Mutations in a minibinder against YjaB

The target was the putative N-acetyltransferase YjaB from Alphaproteobacteria.

Target sequence: MTSKIRIVRAEPGHLREIVAIINVGATSVRQGREFAEWQDYQPAFEALVTAPEADIYVALNDADEVVGTYQIHFLKGIAFKGRPRATIESVHVRPDQRGNGIGRQMMDHAEILARSANACMLQLTSNKEREGSHHFYLRLGYDQSHFGYKKMLV

Starting binder sequence: MDKELEKLVIELSEEPGNTVMEETIKEVAEKGLKDFKEEGKISDEFLDMLDFAKKRGLPSFVNVLEKLMKFIESQ

Here is the predicted structure of the unmutated complex.
Amino acid sequence: MTSKIRIVRAEPGHLREIVAIINVGATSVRQGREFAEWQDYQPAFEALVTAPEADIYVALNDADEVVGTYQIHFLKGIAFKGRPRATIESVHVRPDQRGNGIGRQMMDHAEILARSANACMLQLTSNKEREGSHHFYLRLGYDQSHFGYKKMLV
Amino acid sequence: MDKELEKLVIELSEEPGNTVMEETIKEVAEKGLKDFKEEGKISDEFLDMLDFAKKRGLPSFVNVLEKLMKFIESQ
């Protein structure tokens, strides 16, 4: 079953719903820390939407509700003859909307953007505590070829 | 109408200076036309993708999207 959605760059009016979805999807390590007021995220949102190398997207249903969100960053580098690396961040689907093809549609949309920008690859990391996301990305053709390492600085 | 769209996709992919792969043009074209038929207008998603291409400075992708939009609007 595939839900009808449209995927557009987020506007300020979407921020509250974006924060709500991200907070519900937070890992056990981050849960509780993301219960700040949605207004606390306004400066980060403005920085993201005005950054030349990044965009934040929402998937909107027919009622203009935010049912999914993701971020994309284009990283400059020398490798691959200077072609950018597209990095996907913060992929979240509203919990009551999971299993309806929204995540797949967002990832397909991101792939079009990356290819059109001449990116050499589309890359992401997935929290190992999120059930099912590993198989989701494998079915989309991602290779689990590298280890991810994080060192918390807060 | 599919035949005319397929012809346009090929023509765009073969234009001198084009950097967008035919498969990507086809995918955008097919979704754009489908959404147009369902919504009765060029979709917000399509227009947003055009704005993305402009923000990223992708003249080849801008050209593709503008020509696809003209064709789709004529349907």

All structures and binding effects described here came from computation, not from experiment.

The first variant, D48K, written here as D48->K, changed binder helix 3 and gave a predicted loss against the starting design. The aspartate had rested against target V8 and R9, forming a salt bridge with R9 and a hydrogen bond to its backbone. The lysine only grazed target R115, and the binder sat differently. A positive charge beside R9 probably disfavored the original placement.

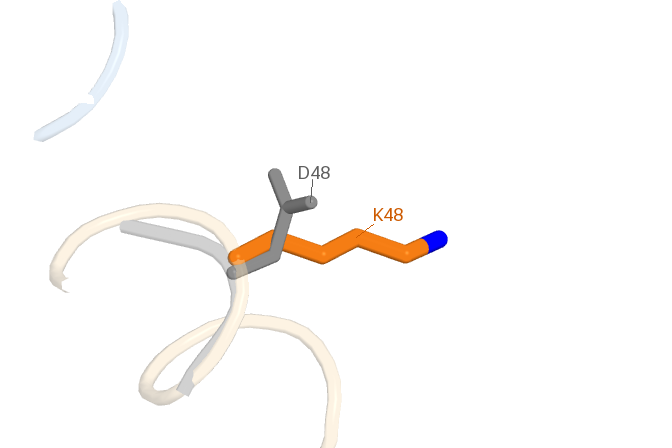
D48->K with the old binder laid onto the new pose, the old side chain gray and the new orange; target residues, blue in close-ups, are too distant to appear here. Throughout, dashed lines are the polar contacts of just the one model drawn; only those that persist from model to model count as bonds in the text.

E45->T/D48->S, both in helix 3, brought a predicted gain and became the current lead. T45 kept the hydrogen bond to the backbone of target I7 but gave up packing against I7 and H109. S48 still touched target V8 and bonded to the R9 backbone, without the salt bridge. Small, neutral polar residues may suit this strand, though neither mutation could be credited alone.

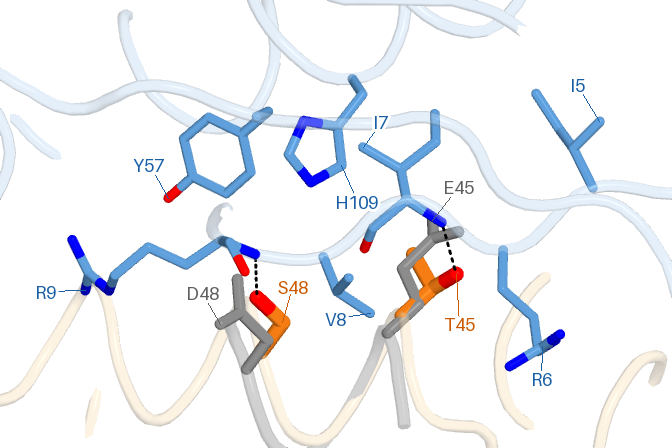
E45->T/D48->S beside target I5 through R9, Y57 and H109.

A large predicted loss followed L58->R/F61->I. L58, in the loop after helix 3, had lain against target A117, and F61, in helix 4, against target S116. The variant could not be placed reliably, leaving no new contacts to explain the result.

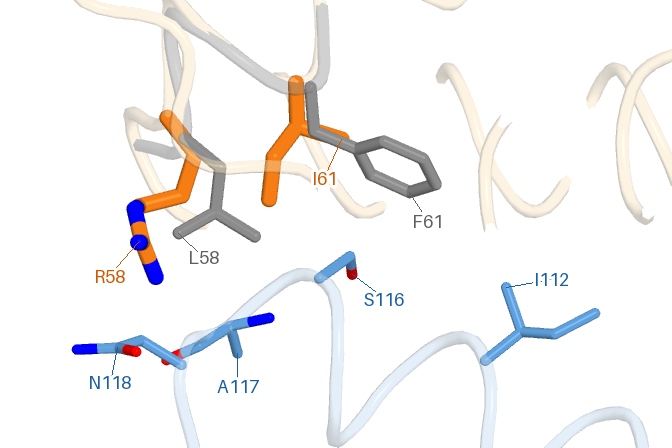
L58->R/F61->I laid onto the earlier pose, near target I112, S116, A117 and N118.

L58->Q alone left predicted binding about level and was not carried forward. Like leucine, glutamine packed against target A117, and it added hydrogen bonds to target S116 and its backbone. This loop position apparently tolerated a neutral polar residue.

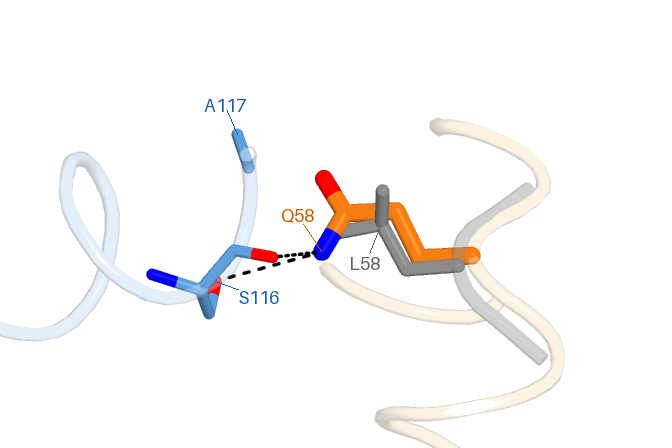
L58->Q next to target S116 and A117.

Combining two helix 3 mutations as S48->L/R56->A produced a large predicted loss. S48 had bonded to the backbone of target R9, and R56 had leaned on target F74; with both replaced, no dependable binding arrangement emerged. Leucine's side chain cannot hydrogen bond and alanine has little reach, so either could have contributed.

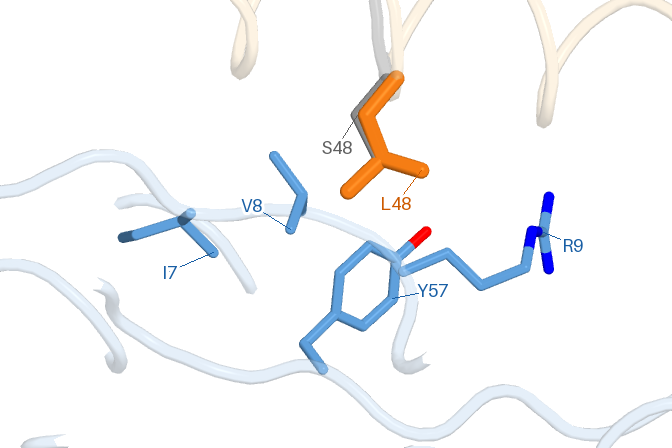
S48->L laid onto the earlier pose, with target I7, V8, R9 and Y57.

For R56->W/F61->L, the predicted loss was large. Tryptophan retained the contact with target F74, added P52 and E53, and hydrogen bonded to target D55. L61 met target S116 as the phenylalanine had. The contacts, which had broadened, did not explain the loss.

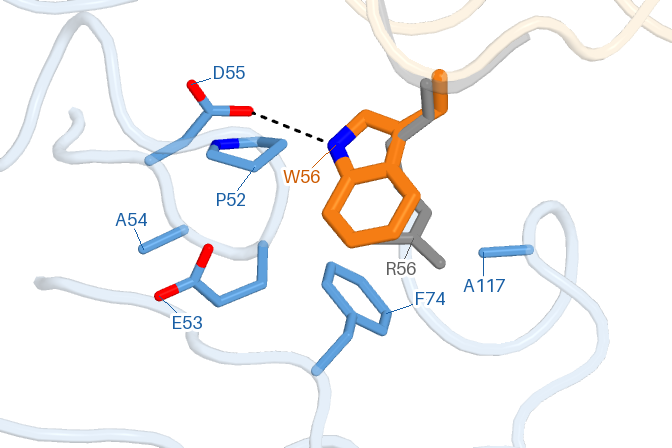
R56->W among target P52 through D55, F74 and A117.

S48->L/K55->Y, in helix 3, came out as a large predicted loss. Binder K55 had formed a salt bridge with target D55 and hydrogen bonds to the backbones of target V49, A51 and A54. The variant had no trustworthy placement. Tyrosine is unlikely to replace a charged amine among so many acceptors, but S48->L was also present in an earlier variant that could not be placed, so the cause remained open.

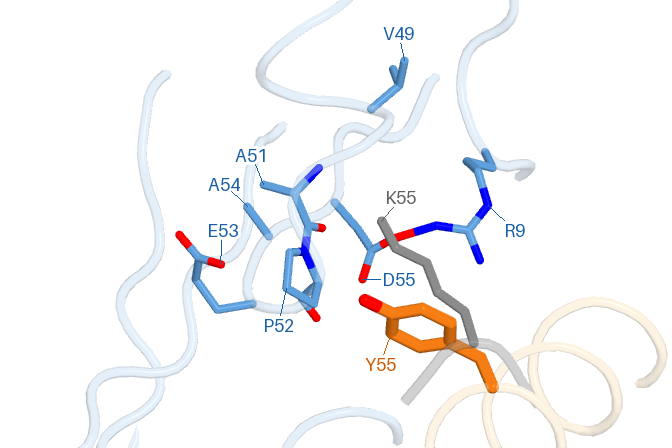
K55->Y laid onto the earlier pose, near target R9, V49 and A51 through D55.

With F52->W/K55->E, also in helix 3, the binder took a large predicted loss. F52 had nestled against target F74 and L113, whereas W52 lay against target E111, I112 and R115 in a different pose, hydrogen bonding to E111. E55 found no lasting partner. The larger ring may not have fitted, and glutamate would be expected to repel target D55.

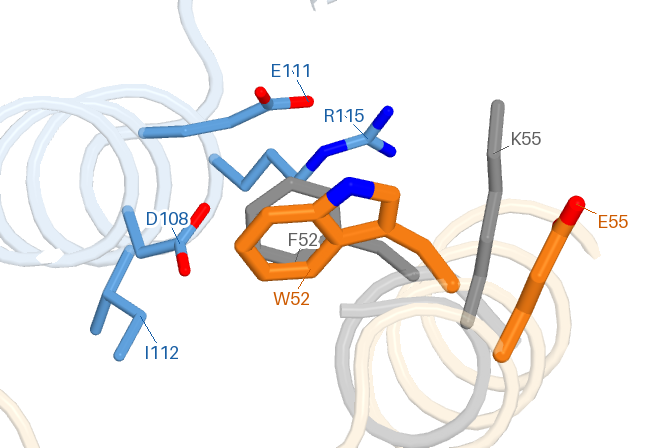
F52->W/K55->E with the old binder laid onto the new pose, beside target D108, E111, I112 and R115.

M49->L/L58->Y, in helix 3 and the following loop, led to a large predicted loss. Both positions kept their partners, target I112 and A117 respectively, but binder K55 lost its hydrogen bonds to the backbones of target A51 and A54. The mutations may have shifted the helix enough to disturb that lysine.

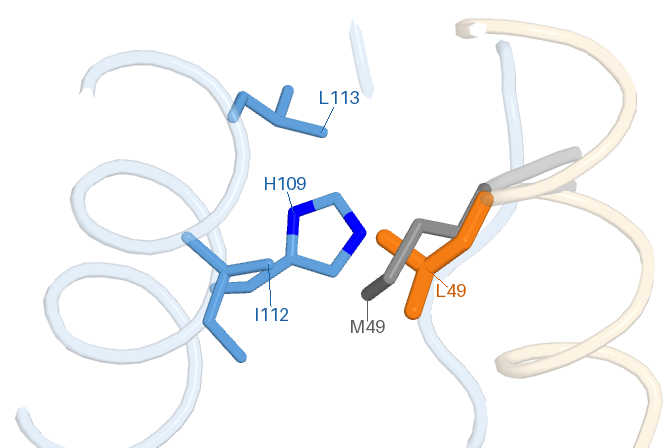
M49->L facing target H109, I112 and L113.

On its own, R56->W gave a predicted loss. Where arginine had touched target F74, tryptophan again also reached P52, E53 and D55. A flexible cation may suit this acidic neighborhood better than a bulky ring. The loss was smaller than with R56->W/F61->L, suggesting that F61->L had added to the cost of that pair.

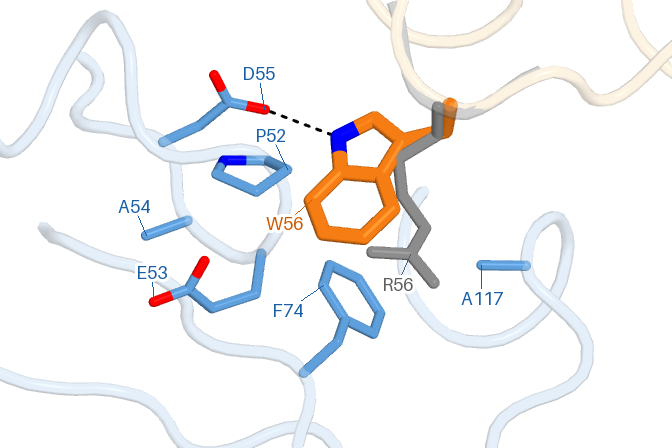
R56->W alone, with target P52 through D55, F74 and A117.

M49->F yielded a predicted gain and joined E45->T/D48->S in the current lead. Methionine had touched only target I112, while the phenyl ring spread across H109, I112 and L113 on the target helix. Nearby, binder D44 picked up target V8, and S48 traded its V8 and R9 contacts for hydrogen bonds to target H109 and the I7 backbone. The ring probably covered this largely nonpolar patch more completely than methionine or leucine could.

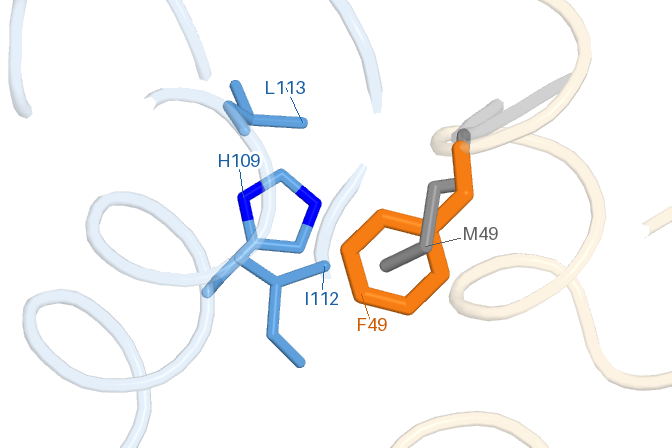
M49->F facing target H109, I112 and L113.

Next came E38->F/D51->F, in helices 2 and 3, with a large predicted loss against the current lead. E38 had formed a salt bridge with target K4, and D51 with target R9. The rings touched those same residues but offered no countercharge, suggesting that packing was a poor substitute for ion pairing at one or both sites.

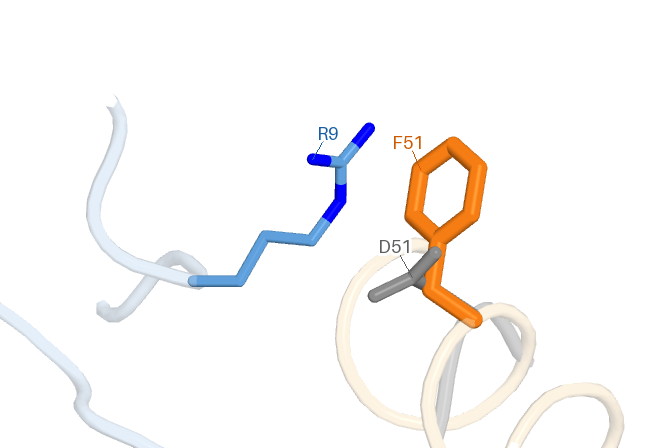
D51->F beside target R9.

The single mutation F52->L caused a large predicted loss. In the current lead, F52 contacted target D55, F74, L113 and A117, and leucine retained only L113. Hydrophobicity alone seemed insufficient at a position where the ring had spanned the target's strands and helix.

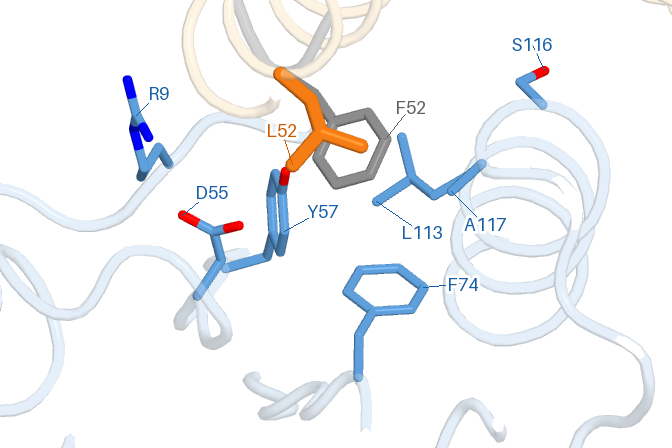
F52->L amid target residues including D55, Y57, F74, L113 and A117.

R56->K made essentially no predicted difference, so the current lead kept its arginine. Lysine held on to target F74 and lost A117, while adding a salt bridge with target D55 and a hydrogen bond to the target P52 backbone. Either long, positive side chain appeared to serve.

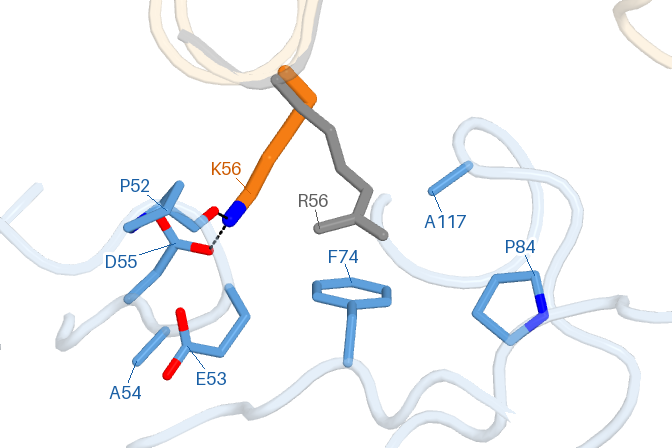
R56->K near target residues including P52, D55, F74 and A117.

A large predicted loss resulted from F52->V. Valine touched only target R9, giving up all of the ring's partners, and binder S48 returned from target I7 and H109 to V8 and R9. Together with the leucine result, this suggested that smaller aliphatic residues could not fill the site.

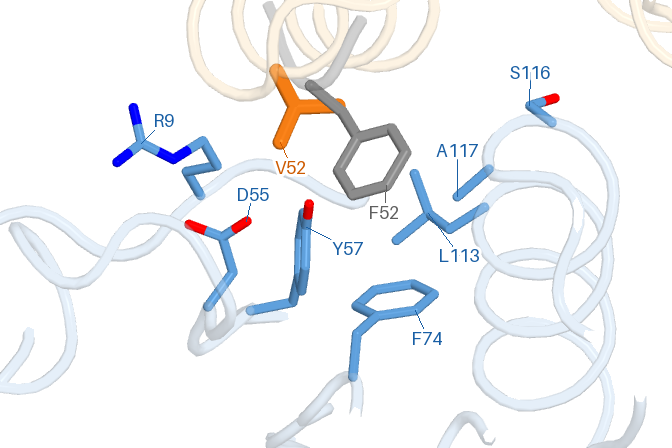
F52->V amid target residues including R9, D55, F74 and L113.

S48->V registered a large predicted loss. Valine packed against target V8 and Y57 but could not make serine's hydrogen bonds to target H109 and the I7 backbone. The position probably needed a small polar group, which would also fit the losses in both variants carrying S48->L.

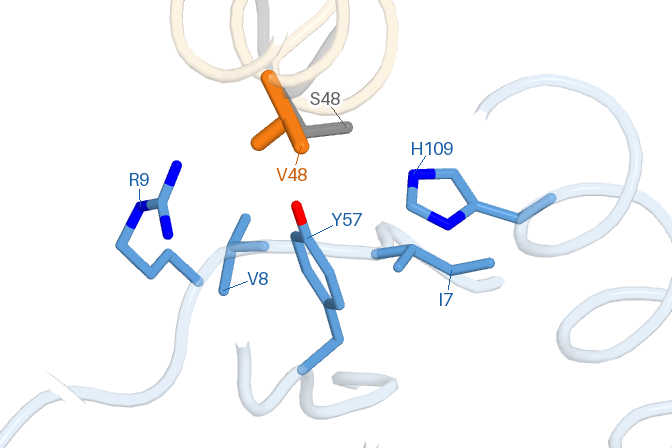
S48->V beside target I7, V8, R9, Y57 and H109.

E39->Q/R56->E, in helices 2 and 3, showed a large predicted loss. Q39 still touched target K4 but formed no salt bridge, and binder D35 lost its bridge to K4 too. E56 gave up arginine's packing against target F74 and A117 and put a negative charge near target D55. Both mutations plausibly worsened the charge match, though their shares could not be separated.

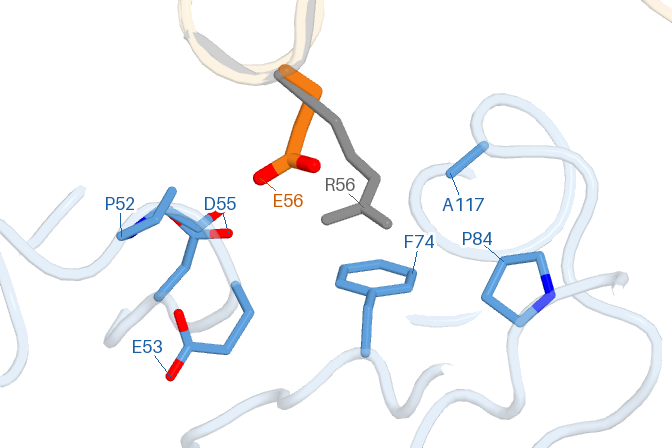
R56->E near target P52, E53, D55, F74, P84 and A117.

The best design overall carried E45->T/D48->S/M49->F, a large predicted gain over the start, and its interface was modelled with confidence.

Final binder sequence: MDKELEKLVIELSEEPGNTVMEETIKEVAEKGLKDFKEEGKISDTFLSFLDFAKKRGLPSFVNVLEKLMKFIESQ

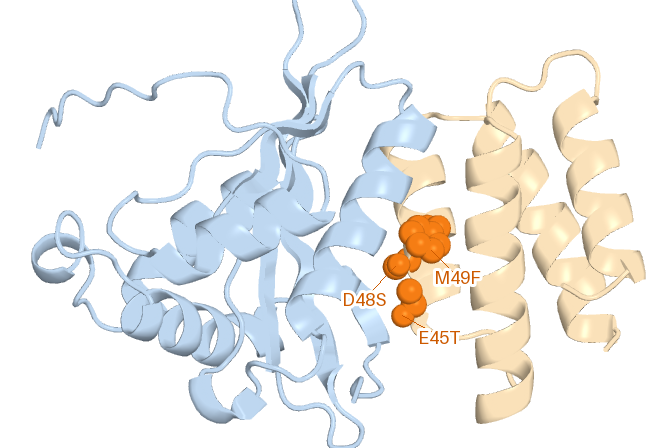
The final complex, with the target pale blue, the binder pale orange and the E45->T/D48->S/M49->F side chains as orange spheres.

The predictions favored an interface carried by binder helix 3, with phenylalanine at 49 covering target H109, I112 and L113, and phenylalanine at 52 reaching target F74, L113 and A117. Beside these rings they favored small hydroxyl residues, T45 and S48, bonded to the backbone of target I7, although T45 was never tested alone. Position 56 accepted arginine or lysine, and loop position 58 leucine or glutamine.

The favored design also matched charges, with binder D35, E38 and E39 around target K4, D44 at target R6, D51 at target R9, and K55 at target D55 and the nearby backbone. Evidence for these residues, and for binder F61 against target S116, came only from modelled contacts or paired mutations. The predictions argued against smaller aliphatic residues at 52, hydrophobic or positive residues at 48, and tryptophan at 56, and, less certainly, against removing the acids that faced K4 and R9 at binder positions 38, 39 and 51 or placing new acids near target D55.